The target was a VapC family toxin of a type II toxin-antitoxin system, from Prevotellaceae.

Target sequence: MNYLLDTNICVYFMRGKRNVAAKISEIGQEHFFISEMTLGELLYGAQCSDRPSENIRAVHVFCQYVTILPMANIWNEFAVQKAFLRKKGQLIEDADIIIGTTAIINNMVMVTENVKHIGRLNGIVVVNWMEK

Starting antibody Fv, numbered sequentially along each chain: VH: QVQLQESGPGLVKPSETLSLTCTVSGFSMKYQYWHWVRQAPGKGLEWLGVINFFGYTEYNTPFTSRLTISVDTSKNQFSLKLSSVTAADTAVYYCARQVQSYLDHWGQGTLVTVSS VL: EIVLTQSPDFQSVTPKEKVTITCRASQSVGSDLHWYQQKPDQSPKLLIKHASTLVSGIPSRFSGSGSGTDFTLTINSLEAEDAATYYCQQYNGDPMTFGQGTKLEIK

Co-folded model of the target and the binder:
Amino acid sequence: MNYLLDTNICVYFMRGKRNVAAKISEIGQEHFFISEMTLGELLYGAQCSDRPSENIRAVHVFCQYVTILPMANIWNEFAVQKAFLRKKGQLIEDADIIIGTTAIINNMVMVTENVKHIGRLNGIVVVNWMEK
Amino acid sequence: QVQLQESGPGLVKPSETLSLTCTVSGFSMKYQYWHWVRQAPGKGLEWLGVINFFGYTEYNTPFTSRLTISVDTSKNQFSLKLSSVTAADTAVYYCARQVQSYLDHWGQGTLVTVSS
Amino acid sequence: EIVLTQSPDFQSVTPKEKVTITCRASQSVGSDLHWYQQKPDQSPKLLIKHASTLVSGIPSRFSGSGSGTDFTLTINSLEAEDAATYYCQQYNGDPMTFGQGTKLEIK
């Protein structure tokens, strides 16, 4: 089973929160993926931190523990998903549509706490590791 | 069995850098989170910071300008450097391992005295 | 920063008495509050994790309770070896913080 990690899940892993490290260790790192959008969000968070240079380096090392998926092939499906949500009056943030579309196209389970919003995407499979 | 052992000089001159190393045995550092905590004589426990196994750090706010924590997983070690020390930095320094949100294993502690 | 305030700071106690130590968090930490015992010249030792779960190897006279902001460590029938300083700790929020400590001495 392959998993796409939401940006907040990656932050939990970096900071040792919510037992994410144990889950990744048990399942095996080869099963974990992130969107290029998540990489951008992690680098932005590092730039805003007290130690930007150290934390940017740590994000790049973190990237050795996951596989980064490209965004170049998602744009047609992104447009389909966003139009779908717009017609239902259920739009969510573009970054979330991008990340969720990446999971859909690659047949992955998306790991997120934001099940209600991400779950609005057509054909997505989500799991929340923080809830039973 | 996990064991942690602090090492380094017990005496440091004011304005210099306090440098300590924690050696981890009995467990891999991978996927683990490693803390430094100190205790001034007769005082309580003060959290200094944490490093994860690939080098991501968080520091307690008073120490962000003076403290550096580093990790060397090939040696099963993580280290602390505290610059520009004063007598207020005299304390027992502990290293510890995090499980979930608590510290399940602590080193024995090493007293560092800042004195001329 | 989540401030943990323990009460009392100090207590002189008689063996076989029941002892209660409290810890109050400045904001909710759910169940993510932990208790440590520190004997003189020793490192802290984890007693109770997640408010109420007794760590393996810790005597059953120790118990913990509470959630949210108010937590209690109880020692039923105190023994002389329980003379120590006790700390609560959280890492539900950043940074990790400890209570100021409660010192128990034997009368």

All structures, and the direction of every change in binding, came from computational prediction and were not checked by experiment.

## Variant 1: VH F54L/VL Y91G

VH Phe54 sat among target Phe13, Met14, Ala58, Val61, Phe62 and Tyr65, while VL Tyr91 lay against target Lys17 and hydrogen-bonded to it through its own backbone. The variant ranked worse than the starting design, which remained the running best. Leu54 reached only Val61, Phe62 and Tyr65, and Gly91 kept just the backbone bond. Reduced packing at either site may have been responsible.

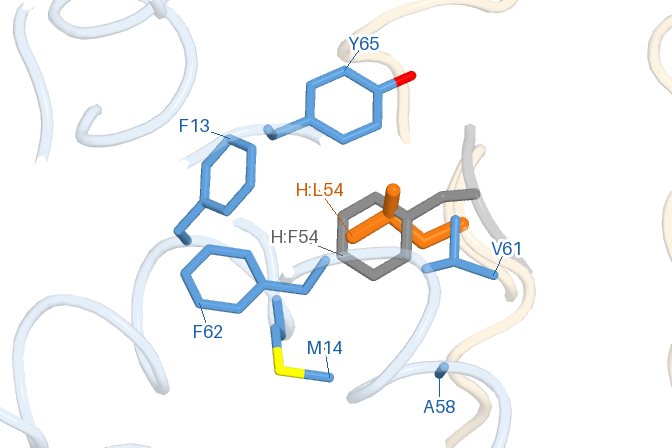
VH F54L is shown near target Phe13, Met14, Phe62 and Tyr65, with the old side chain gray, the new one orange and target residues blue. The close-ups each come from a single predicted structure, whose polar contacts are dashed; the description keeps to bonds found in a majority of the models.

## Variant 2: VH N52L/F54L/Y56F

In CDR-H2, Asn52 hydrogen-bonded to the target Met14 backbone, Phe54 filled the hydrophobic patch, and Tyr56 touched target Met14, Asn55 and Ala58 while hydrogen-bonding to Arg15. The modelled interaction became far weaker. The antibody could not be placed reliably, perhaps because two hydrogen-bonding groups and a ring were removed together.

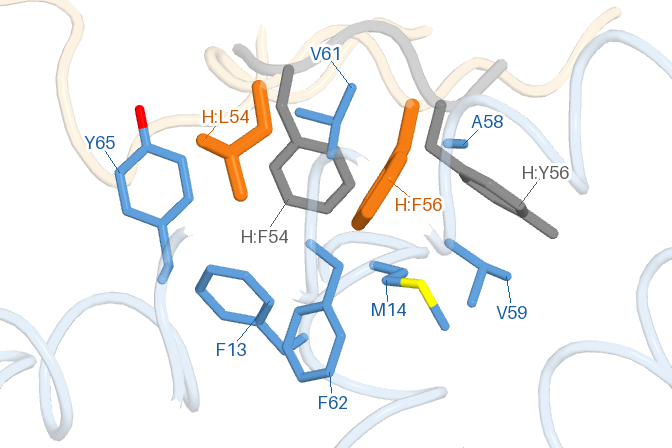
VH F54L/Y56F is shown with target Phe13, Met14, Ala58 and Phe62.

## Variant 3: VH Y33F/N52S

VH Tyr33, in CDR-H1, hydrogen-bonded to the target Phe13 backbone and rested against Arg15, Gly16 and Ala21; VH Asn52 bonded to the neighbouring Met14 backbone. This pair was inferior by the score. Phe33 retained the packing but had no hydroxyl to offer, and Ser52 only grazed Met14. Losing the bonds to the target backbone was a plausible cause.

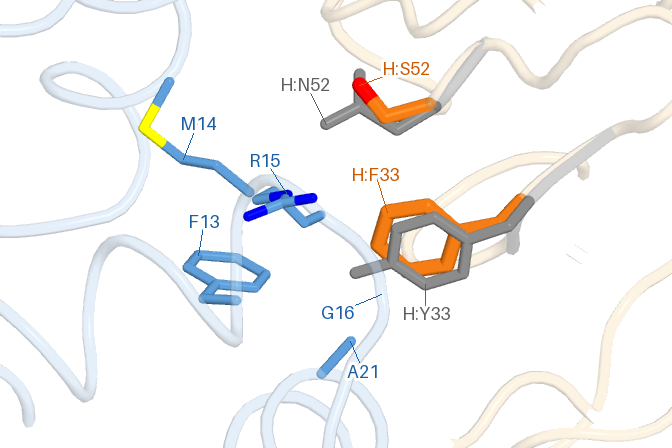
VH Y33F/N52S appears beside target Phe13, Met14, Arg15 and Gly16.

## Variant 4: VH Y31F/Y33F

VH Tyr31 touched target Phe13 and Ser25 and hydrogen-bonded to Gln29, while VH Tyr33 bonded to the Phe13 backbone. By the model, the variant was less likely to bind. Both rings stayed in contact but neither hydrogen bond survived, suggesting that at least one hydroxyl contributed something that packing could not replace.

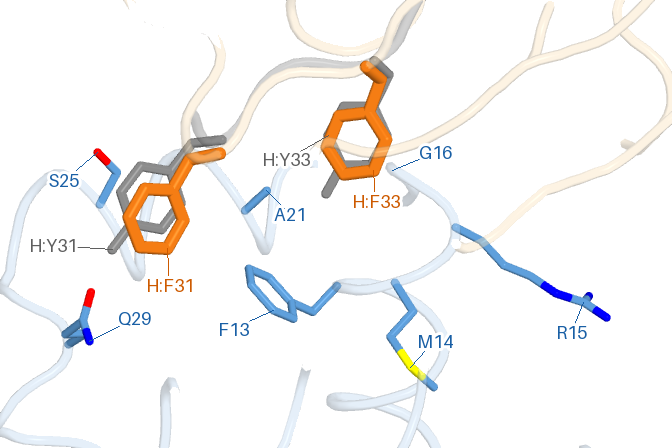
VH Y31F/Y33F is drawn with target Phe13, Arg15, Ser25 and Gln29.

## Variant 5: VH Y33A/F53M/Y56D

VH Phe53 leaned on target Phe13 and Tyr65, and VH Tyr33 and Tyr56 both contacted target Arg15. The variant ranked far worse than the running best. Its contacts could not be assigned with confidence, but removing three aromatic rings probably stripped away much of the complementary surface.

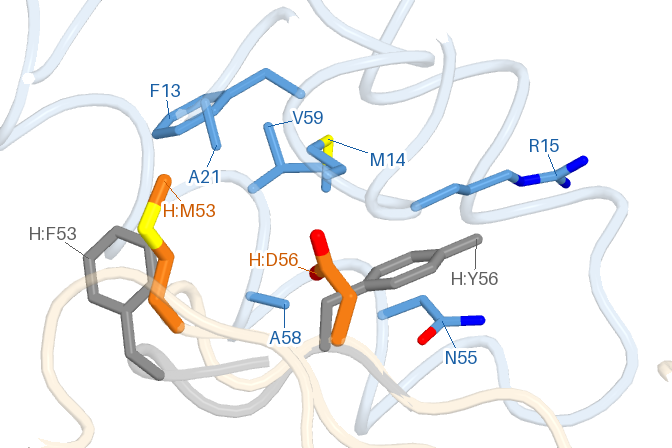
VH F53M/Y56D, laid onto the earlier design's pose, is shown near target Phe13, Met14, Arg15 and Asn55.

## Variant 6: VH F53M/VL Y91N/VL D94H

VH Phe53 met target Phe13 and Tyr65. In CDR-L3, Tyr91 lay against target Lys17, and Asp94 formed salt bridges with target Arg15 and Lys17. The ranking was essentially unchanged, and the edits were not kept. Met53 still touched Tyr65, Asn91 added a hydrogen bond to Lys17, and His94 made no lasting contact. New hydrogen bonds, including those from VH Thr57 to target Glu54 and Asn55, may have offset the lost salt bridges.

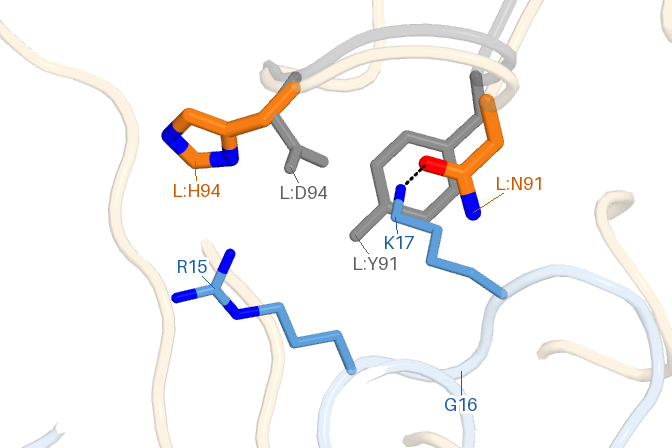
VL Y91N/D94H appears with target Arg15, Gly16 and Lys17.

## Variant 7: VH Y33F/G55N/T57D

VH Tyr33 bonded to the target Phe13 backbone, whereas VH Gly55 only brushed target Ala58, and VH Thr57 scarcely reached target Glu54 and Asn55. By the score, the result was far inferior. No dependable binding geometry emerged. Besides the missing hydroxyl, replacing a flexible glycine or putting an acid near Glu54 could have been costly.

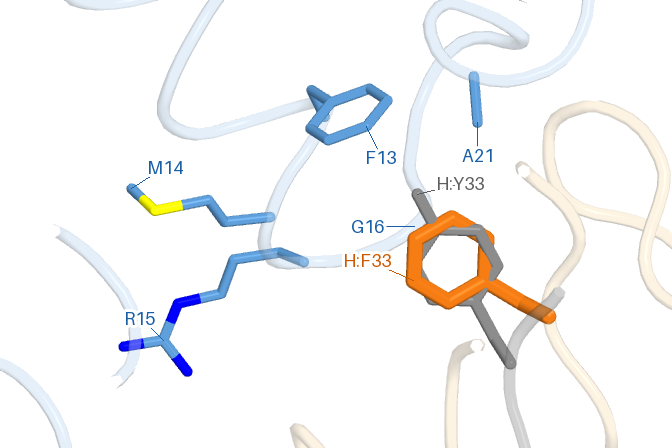
VH Y33F is shown beside target Phe13, Arg15, Gly16 and Ala21.

## Variant 8: VH Y31L/Y33F/N52D

The original residues hydrogen-bonded to target Gln29, the Phe13 backbone and the Met14 backbone, respectively. Binding became far less likely, by the model. The complex was too uncertain to interpret, although none of the replacement side chains would ordinarily donate a hydrogen bond, which may have mattered.

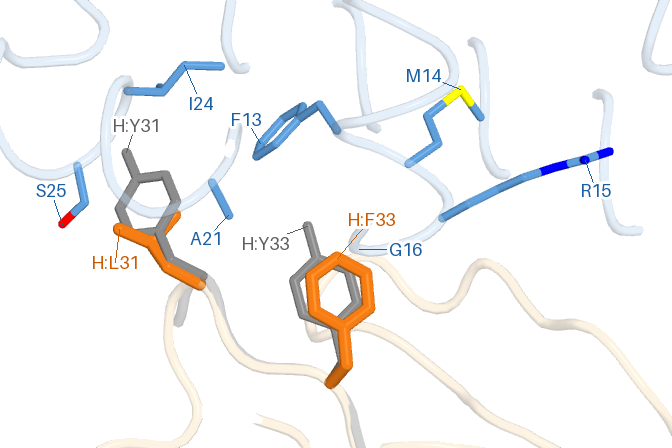
VH Y31L/Y33F, superimposed on the earlier design's pose, is drawn with target Phe13, Ala21, Ile24 and Ser25.

## Variant 9: VH Y56S/VH Y59Q/VL D94I

VH Tyr56 and VL Asp94 both engaged target Arg15, and VH Tyr59 rested on target Arg51. The modelled interaction weakened greatly. With no trustworthy placement of the antibody, the cause remained open, but the two arginines had plausibly lost useful aromatic and acidic partners.

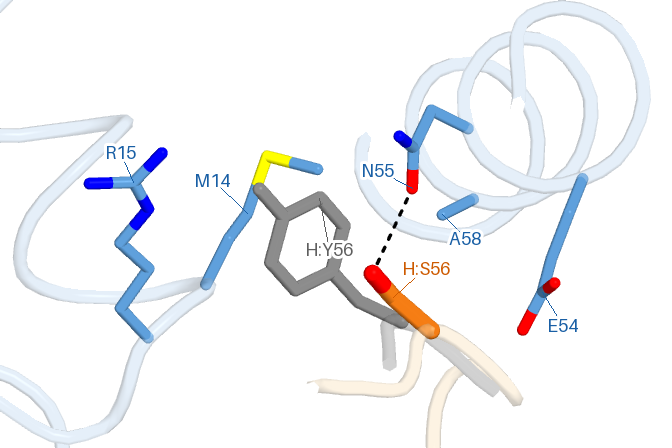
VH Y56S appears among target Met14, Arg15, Asn55 and Ala58.

## Variant 10: VH Y33N/VL Y91A/VL G93K

VH Tyr33 covered target Arg15, Gly16 and Ala21. VL Tyr91 lay along target Lys17, which VL Gly93 only skimmed. This combination ranked far worse. The model settled on no clear arrangement; two rings were gone, and the added lysine may have been repelled by this basic stretch of the target.

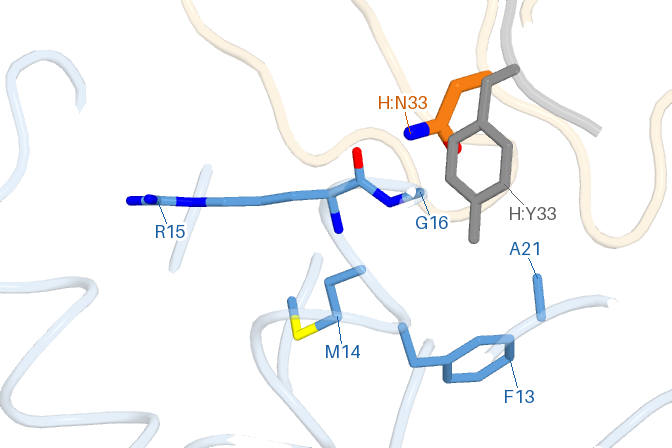
VH Y33N is drawn with target Phe13, Arg15, Gly16 and Ala21.

## Variant 11: VH F54I/Y59F

VH Phe54 occupied the hydrophobic patch around target Phe13 and Phe62, and VH Tyr59 contacted target Arg51. The variant proved inferior by the score. Ile54 retained target Met14, Val61, Phe62 and Tyr65 but lost Phe13 and Ala58, while Phe59 stayed against Arg51. The β-branched isoleucine may have fitted the patch less well, although a cost from the missing hydroxyl could not be excluded.

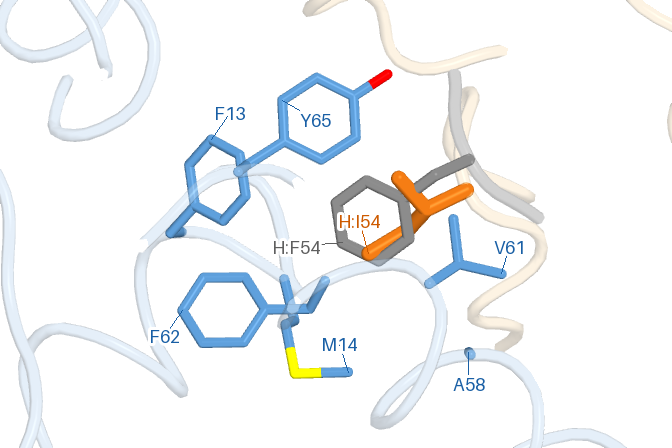
VH F54I is shown among target Phe13, Met14, Val61, Phe62 and Tyr65.

## Variant 12: VH Y33R/VH Y56R/VL D94L

All three original residues contacted target Arg15, the aspartate through a salt bridge. The model judged the variant far less likely to bind. It yielded no reliable contacts, but adding two positive charges and removing a negative one near target Arg15 and Lys17 probably created repulsion.

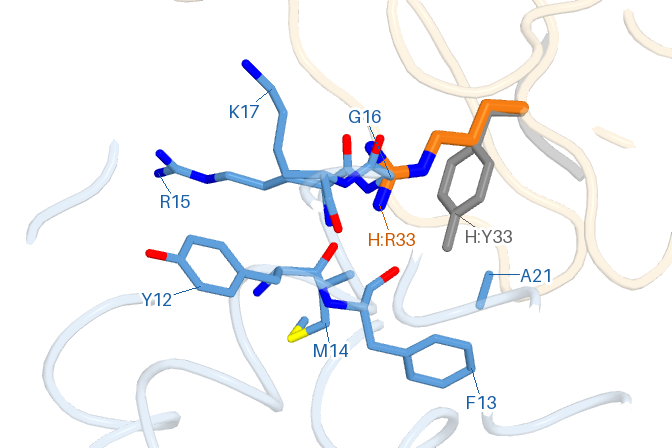
VH Y33R, laid onto the earlier design's pose, appears near target Phe13, Arg15, Gly16 and Lys17.

## Variant 13: VH K30I/N52S/F54L

VH Lys30 touched target Tyr65, VH Asn52 bonded to the target Met14 backbone, and VH Phe54 sat in the hydrophobic patch. The variant ranked better and became the running best.

Ile30 lay against Tyr65, now joined by VH Tyr31. Leu54 contacted target Val61, Phe62 and Tyr65 and, unlike in variant 1, also Phe13 and Met14. VH Thr57 gained a hydrogen bond to target Glu54. Ser52 hardly reached Met14, however, and the bonds from VH Tyr56 to target Arg15 and from VL Tyr91 to target Lys17 disappeared. Better nonpolar packing around Tyr65 may have outweighed these losses. Both N52S and F54L had appeared in poorer variants, but no edit was tested alone, so the credit belonged to the combination.

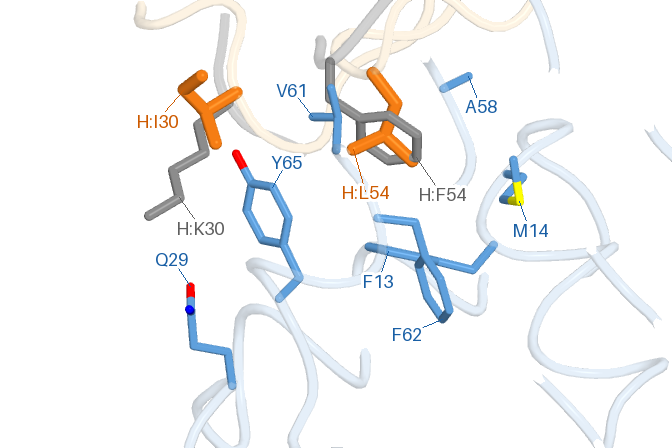
VH K30I/F54L is drawn with target Phe13, Met14, Phe62 and Tyr65.

## Variant 14: VH T57A/Q100E

In the new running best, VH Thr57 hydrogen-bonded to target Glu54, and Gln100 in CDR-H3 made only glancing contact with target Gly16 and Asn19. The modelled interaction grew stronger, and both edits were carried forward. Ala57 gave up the bond and merely brushed target Asn55, whereas Glu100 settled against Asn19. That closer contact, or the added negative charge near a basic target segment, may have helped, but the two edits were not separated.

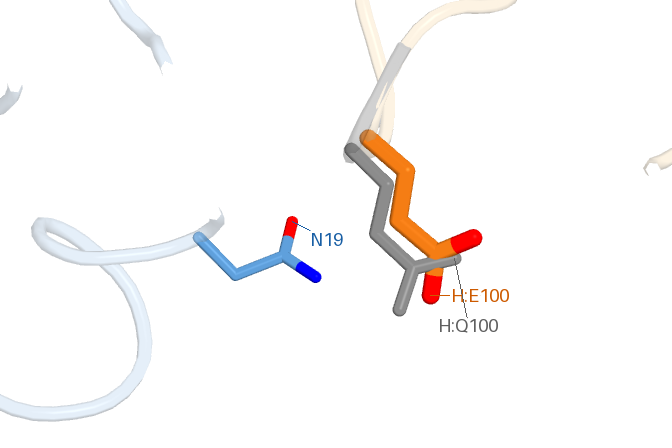
VH Q100E is shown beside target Asn19.

## Variant 15: VH E58Y/Y59Q

VH Glu58 formed a salt bridge with target Arg15, and VH Tyr59 both rested on and hydrogen-bonded to target Arg51. The variant ranked far worse than the running best and was discarded. Tyr58 and Gln59 each made only marginal contact with the corresponding arginine, so losing either interaction, or both, probably explained the decline.

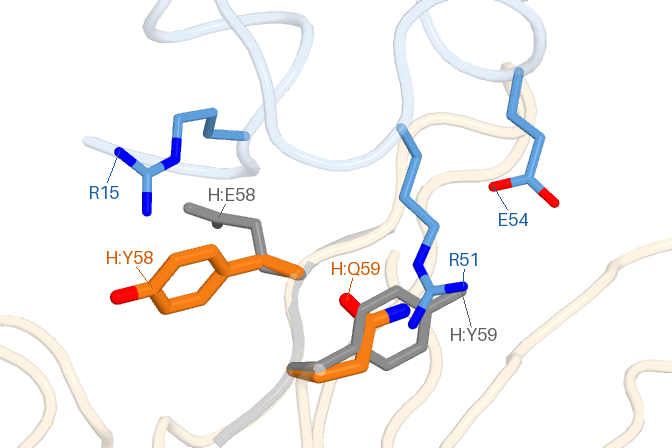
VH E58Y/Y59Q appears with target Arg15, Arg51 and Glu54.

## The final design and the target's preferences

The overall best was variant 14, which carried VH K30I/N52S/F54L/T57A/Q100E with an unchanged VL. It ranked far better than the starting design, and its interface was predicted with confidence.

Final sequence: VH: QVQLQESGPGLVKPSETLSLTCTVSGFSMIYQYWHWVRQAPGKGLEWLGVISFLGYAEYNTPFTSRLTISVDTSKNQFSLKLSSVTAADTAVYYCARQVESYLDHWGQGTLVTVSS VL: EIVLTQSPDFQSVTPKEKVTITCRASQSVGSDLHWYQQKPDQSPKLLIKHASTLVSGIPSRFSGSGSGTDFTLTINSLEAEDAATYYCQQYNGDPMTFGQGTKLEIK

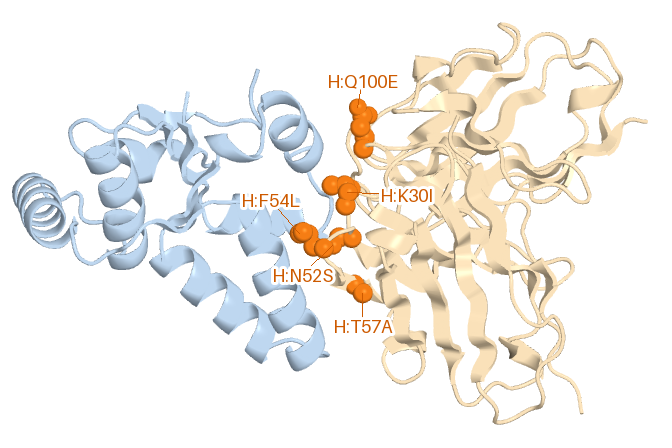
The whole final complex is shown with the target pale blue, the binder pale orange and the side chains that differ from the start as orange spheres.

The predictions favored nonpolar cover for the target patch formed by Phe13, Met14, Val61, Phe62 and Tyr65, supplied by VH Ile30, Phe53 and Leu54, although leucine succeeded in only one combination. Around it, they favored tyrosines at VH 31, 33, 56 and 59. Tyr31, Tyr33 and Tyr59 combined packing with hydrogen bonds to target Gln29, the Phe13 backbone and Arg51, respectively, while Tyr56 spanned target Met14, Arg15, Asn55 and Ala58. Every variant that replaced one of these tyrosines ranked worse, though always with other edits present.

Near target Arg15, Lys17 and Asn19, the predictions favored acidic side chains: VH Glu58, VH Glu100 and VL Asp94, the last being replaceable in one combination. Small residues were accommodated at VH 52 and 57. The changes to avoid, by the model, were stripping rings or hydroxyls from the VH tyrosines, abandoning the target arginines, and bringing positive charge toward Arg15 and Lys17.